Side-chain replacements in a minibinder against a Streptomyces acyl carrier protein

The target was an acyl carrier protein from Streptomyces, possibly a single domain of it.

Target sequence: MNDTTTTLDRLIAVVEALDPQLADADPDATYQALGLDSLTLTEISMRIESDFEVPVDDTEITEEFSLRSTARLVDDKLAHRTKEQ

Starting binder sequence: SELKRALDEAFEVMTKSGALLRSDLPAEEFVELARETIEVDRRQLALHQALTAVSEAAGEVHDARMHRKTARTFETLIELLERKSEEKLAAN

A model of the two together, with the target as the first chain:
């Protein structure tokens, strides 16, 4: 799954800029388990929207997401963007 | 792009503000750094509020949306830093 791994690697770089401790986190741990608050989730969504150039509504990334499931969401959005060209 | 460059700059400021919020600094250090940090946050807030208006006038819906979200985020950061400063001073 090279594309998903690449997206996860890019996402880790994005969250490292926000909080270096997130870059070391278990990518399968939920944001709730990592103790992230709603402000941090909003910042993650904004950085994703900026860096990956895909639309992310404020409510799409919830505390039940993980870094890996977030990467899957981004991949899905990128795939839809490419197909609708 | 101009949007991405402006957002990257805002994100750097947000990261510093968030790091301060999460810190465990003594009251005197926290309050001093918070004052300086809030001043920078306020400049970013004003900039992104202005960029929201400019983007709306230009019909740049995506840019306006991102600037508006950025501005709201800085409003929240300022409120949290001010509250924590008050808590630090009250506990001192």
């Amino acid at each position: 799954m090279n594309d998903t791994t690449t997206t996860l690697d890019r996402l880790i770089a994005v969250v490292e800029a926000l909080d270096p401790q997130l870059a070391d986190a278990d990518p399968d741990a939920t944001y709730q388990a990592l103790g992230l608050d709603s402000l941090t989730l909003t910042e993650i969504s904004m950085r994703i929207e900026s860096d990956f150039e895909v639309p992310v509504d404020d409510t799409e990334i919830t505390e039940e997401f993980s870094l890996r499931s977030t990467a899957r969401l981004v991949d899905d959005k990128l795939a839809h963007r490419t197909k609708e060209q | 792009s101009e949007l991405k460059r402006a957002l990257d700059e805002a994100f750097e400021v947000m990261t510093k503000s968030g790091a301060l919020l999460r810190s465990d600094l003594p009251a005197e250090e926290f309050v001093e750094l918070a004052r300086e940090t809030i001043e920078v946050d306020r400049r970013q807030l004003a900039l992104h509020q202005a960029l929201t208006a400019v983007s709306e006038a230009a019909g740049e819906v995506h840019d306006a949306r991102m600037h508006r979200k950025t501005a709201r985020t800085f409003e929240t950061l300022i409120e949290l830093l001010e509250r924590k400063s008050e808590e630090k001073l009250a506990a001192n």

All structures and binding outcomes described here came from computational prediction, and none was measured.

Mutant 1. His62→Asn replaced a residue in binder helix 3 that only grazed the target's Glu49. The mutant ranked level with its parent, the starting design, which was retained. Asn62 made no steady contact with the target, suggesting that the histidine's light touch had contributed little.

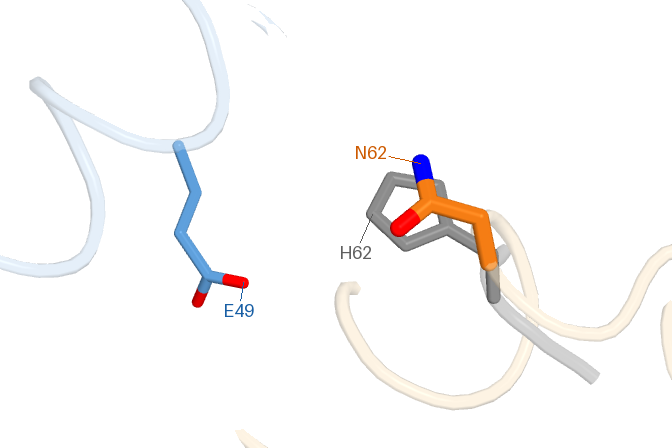
His62→Asn near target Glu49, with the old side chain in gray, the new one in orange and the target in blue. These views use one predicted model apiece and draw its polar contacts as dashes; the text counts only contacts that most of the models share.

Mutant 2. Phe11→Tyr added a hydroxyl to a ring in helix 1. The phenylalanine lay against target Met46, Arg47 and Ser50, and the residue also made a backbone hydrogen bond to Arg47. The replacement was computed to be unfavorable and was dropped. Tyr11 kept only the packing against Arg47, so the more polar ring may have suited this site less well.

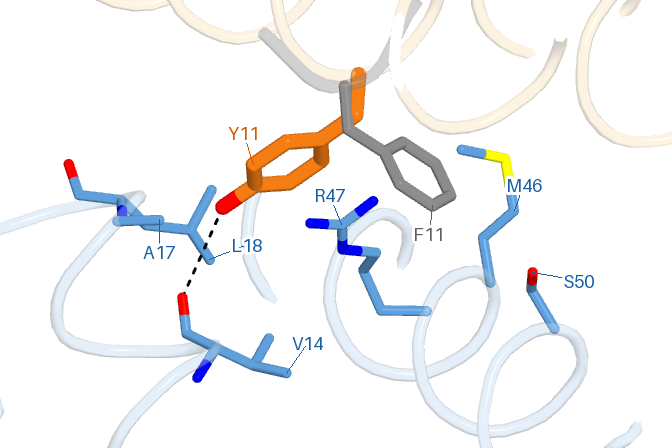
Phe11→Tyr with target Val14, Ala17, Leu18, Met46, Arg47 and Ser50.

Mutant 3. Leu7→Pro altered a helix 1 residue that brushed target Ser50. The ranking was essentially unchanged, and the parent was kept. Pro7 had no steady target contact, and the salt bridge from binder Lys4 to target Asp51 disappeared. Proline usually disturbs a helix, but the predicted interface apparently depended little on this end of helix 1.

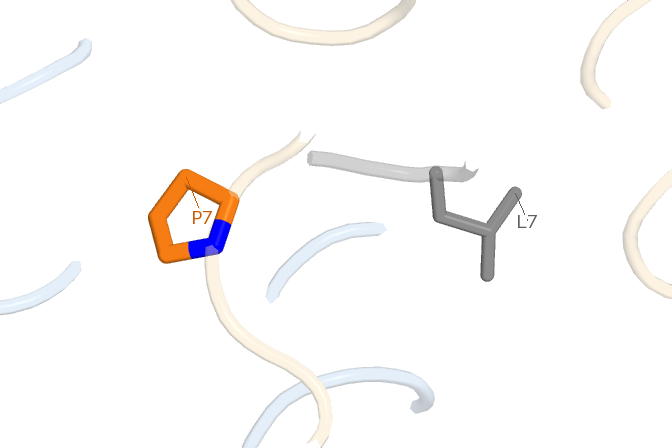
Leu7→Pro, with the old binder laid onto the new pose and no target residue near enough to draw.

Mutant 4. Arg22→Gln removed a positive charge from a helix 1 residue in marginal contact with target Thr40. No change in binding was predicted, and the replacement was not adopted. Gln22 made no steady contact. Elsewhere, binder Lys69 gained a hydrogen bond to target Ser45 and binder Thr73 settled against target Met46, without evident benefit.

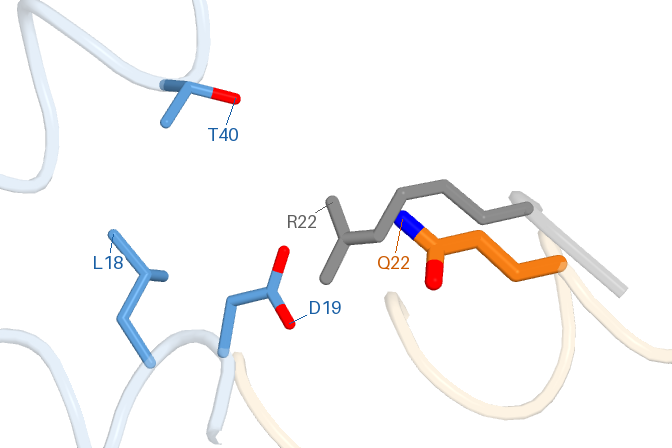
Arg22→Gln with target Leu18, Asp19 and Thr40.

Mutant 5. Phe11→Ile exchanged the aromatic ring resting on target Met46, Arg47 and Ser50 for a branched aliphatic group. The mutant was expected to be a weaker binder and was discarded. Ile11 still packed against Met46 and Arg47 but lost Ser50 and the backbone hydrogen bond. New contacts from binder Asp8, Lys69 and Thr70 to target Ser50, Ser45 and Met46, respectively, did not compensate. Hydrophobicity alone seemed insufficient here, and the flat shape of the ring probably mattered.

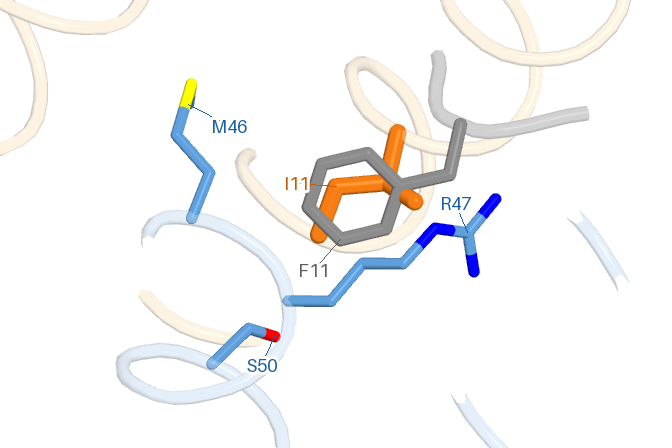
Phe11→Ile with target Met46, Arg47 and Ser50.

Mutant 6. Lys69→Arg changed a well-connected residue in helix 3. The lysine packed against target Met46, formed salt bridges with Glu49 and Asp58, and donated a hydrogen bond to the backbone of Val56. This mutant ranked higher and became the parent. Arg69 preserved all of these interactions and added a hydrogen bond to target Ser45. Its guanidinium group spreads positive charge over several donors, which probably let it serve the surrounding oxygen atoms better than a single amine could.

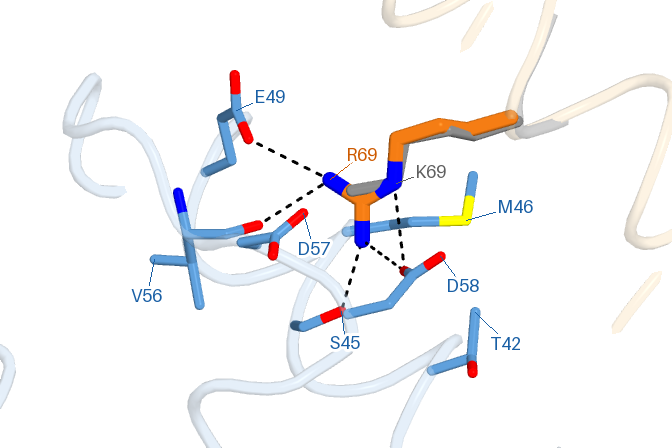
Lys69→Arg with target Thr42, Ser45, Met46, Glu49, Val56, Asp57 and Asp58.

Mutant 7. Glu12→Ala + Arg22→Leu + Arg72→Gln removed charges from helices 1 and 3. In the current parent, Arg22 formed a salt bridge with target Asp19, while Glu12 and Arg72 had no steady target contacts. The combination was computed to be unfavorable and was rejected. None of the new residues engaged the target, and binder Asp8 now lay close to the like-charged target Asp51. That repulsion, or the loss of positive charge facing an acidic protein, may have contributed, but no single replacement could be held responsible.

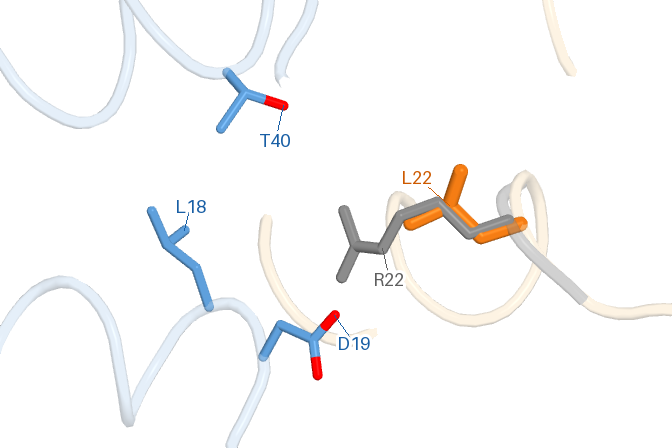
The Arg22→Leu replacement with target Leu18, Asp19 and Thr40.

Mutant 8. Met66→Val shortened a helix 3 side chain that lay against target Met46 and Glu49. The mutant ranked below the parent and was set aside. Val66 only skimmed Glu49, and binder His62 lost the packing it had against Glu49 in the parent, although binder Thr73 came to rest on Met46. The short, β-branched valine probably lacked the reach to cover this surface, and it is also a poorer helix former than methionine.

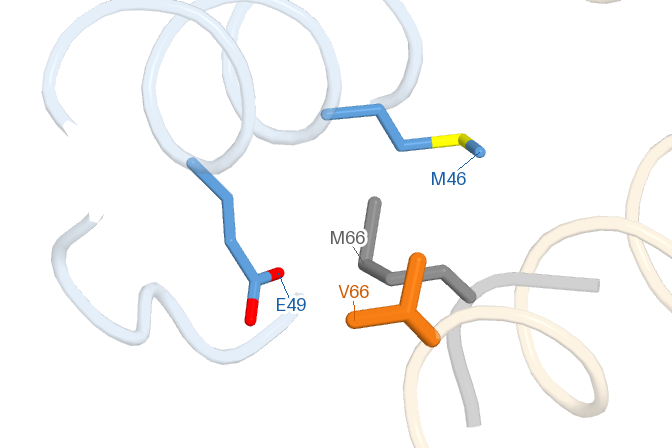
Met66→Val with target Met46 and Glu49.

Mutant 9. Phe11→Tyr was tested in the Arg69 parent, where Phe11 still contacted target Met46, Arg47 and Ser50. Weaker binding was again predicted, and phenylalanine stayed. This time Tyr11 retained all the original contacts and added a hydrogen bond to the backbone of Met46, so the contacts did not explain the result. A cost of partly burying the hydroxyl would be consistent with both tyrosine mutants.

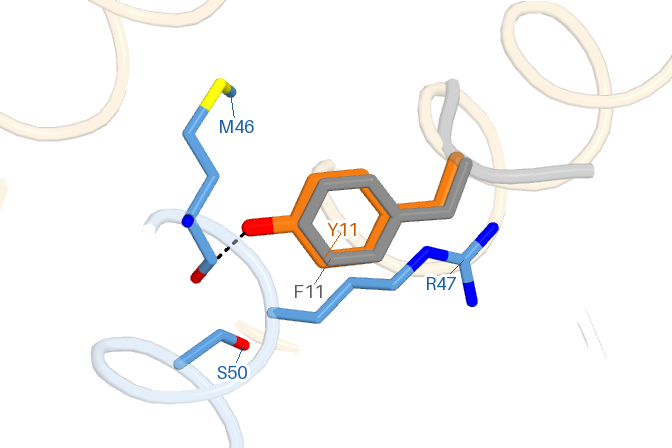
Phe11→Tyr with target Met46, Arg47 and Ser50.

Mutant 10. Glu12→Tyr placed an aromatic ring at a helix 1 position with no steady target contact. The replacement was computed to be neutral and was not carried forward. Tyr12 made only glancing contact with target Arg47, presumably too little to matter.

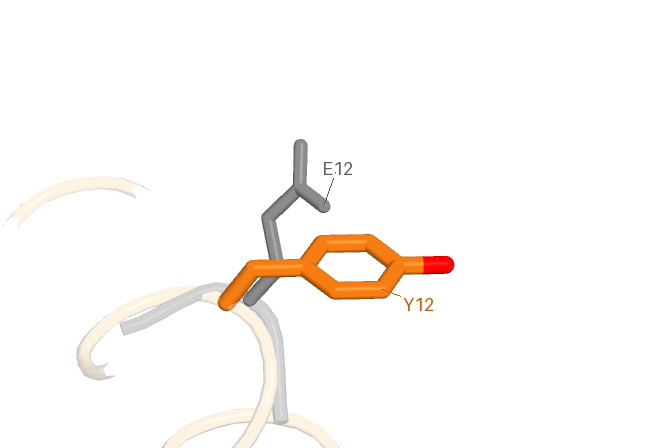
Glu12→Tyr, with no target residue near enough to draw.

Mutant 11. Lys4→Arg + Arg65→Ala + Met66→Gln involved helices 1 and 3. In the parent, Lys4 lightly touched target Ser50 and Asp51, Arg65 formed a salt bridge with Glu49 and a hydrogen bond to the Val56 backbone, and Met66 lay against Met46 and Glu49. The mutant ranked about the same as the parent, which remained in place. Arg4 formed a salt bridge with Asp51, Ala65 lost contact with the target, and Gln66 packed against Glu49 alone. Binder Arg69 gained packing against target Asp57. Gains may have offset losses, or the lost contacts may have been dispensable. The combined replacements could not distinguish these possibilities.

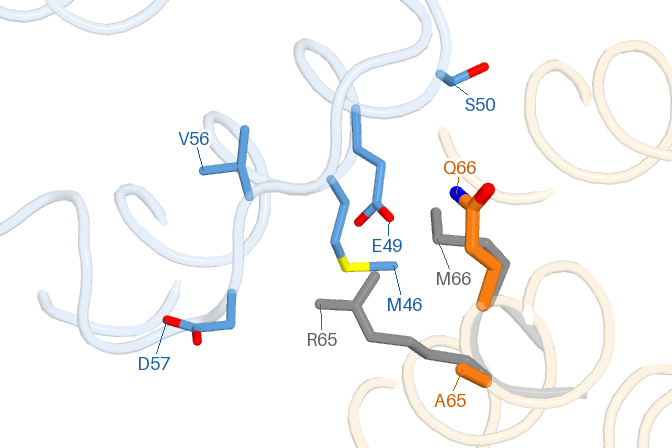
The Met66→Gln and Arg65→Ala replacements with target Met46, Glu49, Ser50, Val56 and Asp57.

Mutant 12. Arg22→Met put an uncharged chain in place of the arginine paired with target Asp19. Predicted binding was little different, and Arg22 was retained. Met22 lost the salt bridge and just brushed target Asp37. This ion pair therefore appeared to be worth little, making its loss an unlikely sole explanation for mutant 7.

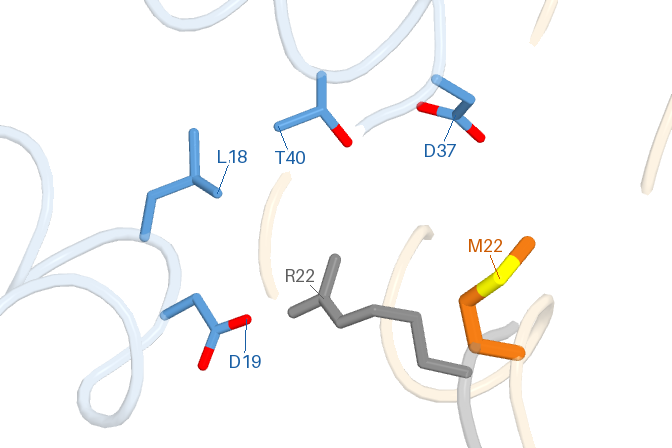
Arg22→Met with target Leu18, Asp19, Asp37 and Thr40.

Mutant 13. Arg69→Tyr replaced the helix 3 arginine that engaged target Ser45, Met46, Glu49, Asp58 and the Val56 backbone. The mutant was expected to be a much weaker binder and was rejected. Tyr69 packed against Met46 and Asp58 and hydrogen-bonded to Asp58, but the salt bridges and the bonds to Ser45 and Val56 were gone. Together with the lysine and arginine results, this suggested that the acidic site required a flexible, positively charged donor.

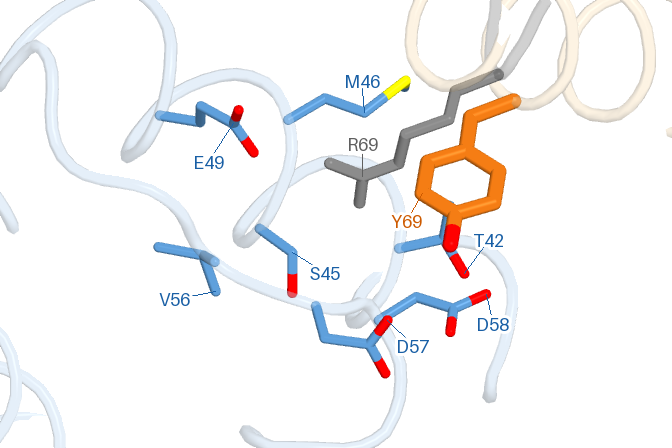
Arg69→Tyr with target Thr42, Ser45, Met46, Glu49, Val56, Asp57 and Asp58.

Mutant 14. Leu20→Val + Arg43→Glu + Glu82→Lys changed binder residues in helices 1, 2 and 3, respectively, none of which had a steady target contact. The combination was computed to be favorable, and all three replacements entered the new parent. The new side chains also made no steady contact, leaving the gain unexplained at the interface. An indirect effect on the binder's fold or pose was possible, but it could not be assigned to any one replacement.

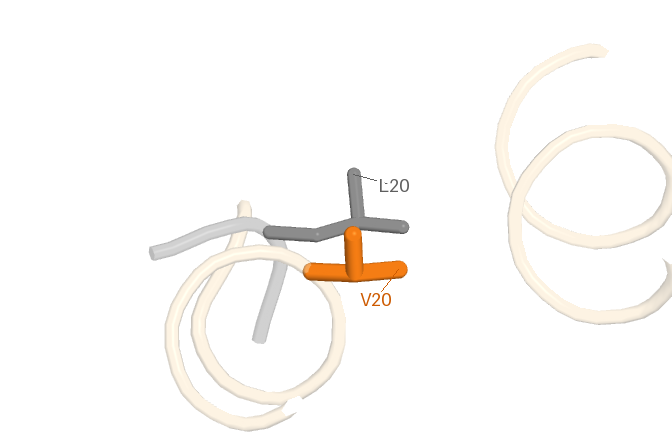
The Leu20→Val replacement, with no target residue near enough to draw.

Mutant 15. Glu12→Lys + Thr15→Met + Arg22→Glu all fell in helix 1. In this parent, Glu12 grazed target Arg47, and Thr15 packed against target Leu18 while hydrogen-bonding to target Glu43 and Arg47. Arg22 formed a salt bridge with target Asp37 and a hydrogen bond to Thr40. The mutant ranked far lower and was discarded. Lys12 and Glu22 made no steady contacts, and Met15 only lightly touched target Ala17, Glu43 and Arg47. Binder Phe11 also lost its backbone hydrogen bond to Arg47, and binder Met14 came away from Met46. Removal of the threonine hydroxyl and the two charge reversals could each have loosened helix 1, but their effects were not separated.

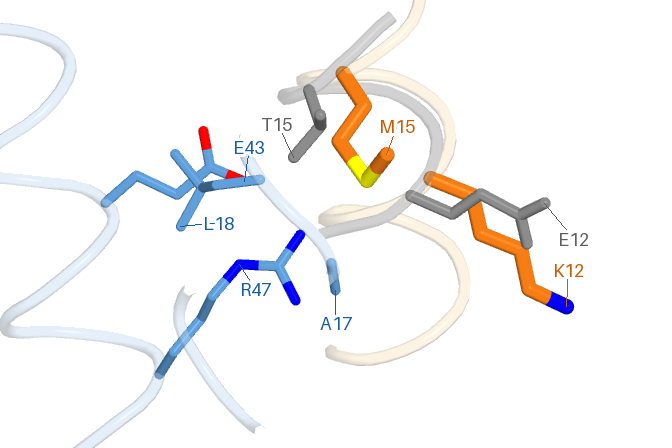
The Thr15→Met and Glu12→Lys replacements with target Ala17, Leu18, Glu43 and Arg47.

Mutant 16. His62→Trp enlarged a helix 3 ring that, in the parent, packed against target Glu49. A stronger binder was predicted, and the mutant became the parent. Trp62 lay across Glu49 and the target loop residues Glu53, Val54 and Pro55. Binder Arg65 gained packing against Pro55 but lost its hydrogen bond to the Val56 backbone, binder Met66 lost contact with Met46, and binder Lys4 formed a salt bridge with Asp51. The broad indole probably helped by covering loop surface that neither histidine nor asparagine had reached.

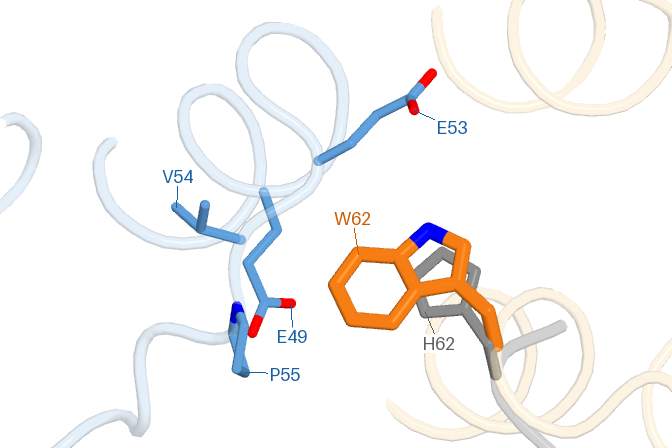
His62→Trp with target Glu49, Glu53, Val54 and Pro55.

Mutant 17. Phe11→Gln substituted a polar, flexible side chain for the ring lying on target Met46, Arg47 and Ser50. The mutant ranked lower and was not kept. Gln11 maintained the packing and backbone hydrogen bond with Arg47 but lost Met46 and Ser50. Taken with the tyrosine and isoleucine results, this pointed to a preference for a side chain that was both flat and nonpolar.

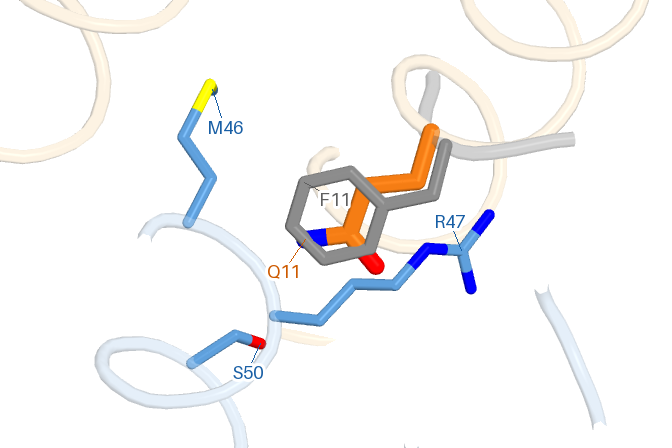
Phe11→Gln with target Met46, Arg47 and Ser50.

Mutant 18. Met14→Tyr changed a helix 1 residue that rested against target Glu43 and Met46. The replacement was computed to be unfavorable, and methionine was retained. Tyr14 packed against target Leu39 and Glu43 and hydrogen-bonded to the Leu39 backbone, but no longer contacted Met46. Binder Arg22 gained packing against Leu39, while Phe11 and Thr15 both lost their hydrogen bonds to target Arg47. The rigid, bulkier ring probably shifted helix 1, costing more than its new contacts returned.

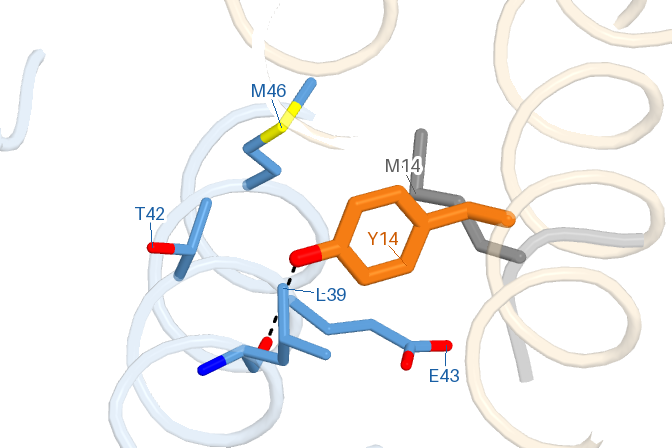
Met14→Tyr with target Leu39, Thr42, Glu43 and Met46.

The best design overall was mutant 16, which carried Leu20→Val + Arg43→Glu + His62→Trp + Lys69→Arg + Glu82→Lys. It ranked far higher than the starting design, and its interface was predicted with confidence.

Final binder sequence: SELKRALDEAFEVMTKSGAVLRSDLPAEEFVELARETIEVDREQLALHQALTAVSEAAGEVWDARMHRRTARTFETLIELLKRKSEEKLAAN

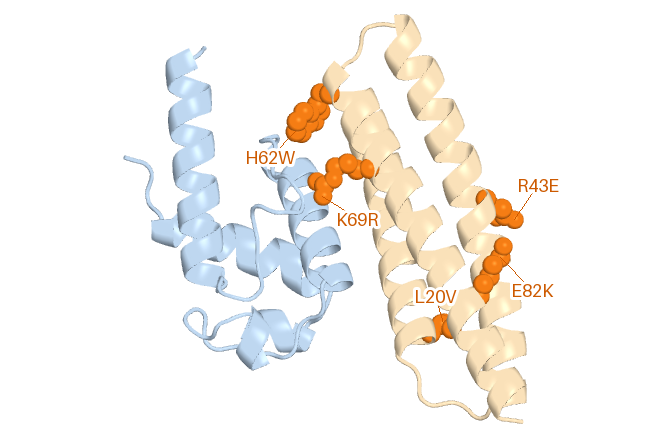
The final complex, with the target in pale blue, the binder in pale orange and the side chains that differ from the start as orange spheres.

Overall, the predictions favored a binder that used helices 1 and 3 to cover the target helix around Met46 and the loop following it. On helix 3, they favored arginine at position 69, where it met target Ser45, Met46, Glu49, Asp58 and the Val56 backbone, and tryptophan at position 62, spread over target Glu49, Glu53, Val54 and Pro55. Position 66 appeared to need a side chain long enough to reach Glu49. On helix 1, they favored phenylalanine at position 11 against target Met46, Arg47 and Ser50, and flexible methionine at position 14 against target Glu43 and Met46.

Binder Thr15, whose small polar side chain sat by target Leu18, Glu43 and Arg47, also looked worth keeping, although it was never changed alone. The same caveat applied to binder Arg65, which ended in salt bridges with target Glu49 and Asp57, while the contact from binder Leu77 to target Leu39 went untested. The salt bridges from binder Lys4 and Arg22 varied between models and seemed secondary. The predictions argued against an uncharged ring at position 69, a short branched residue at 66, a bulky ring at 14, any of the tested alternatives to phenylalanine at 11, and helix 1 changes that disturbed the hydrogen bonds to target Arg47.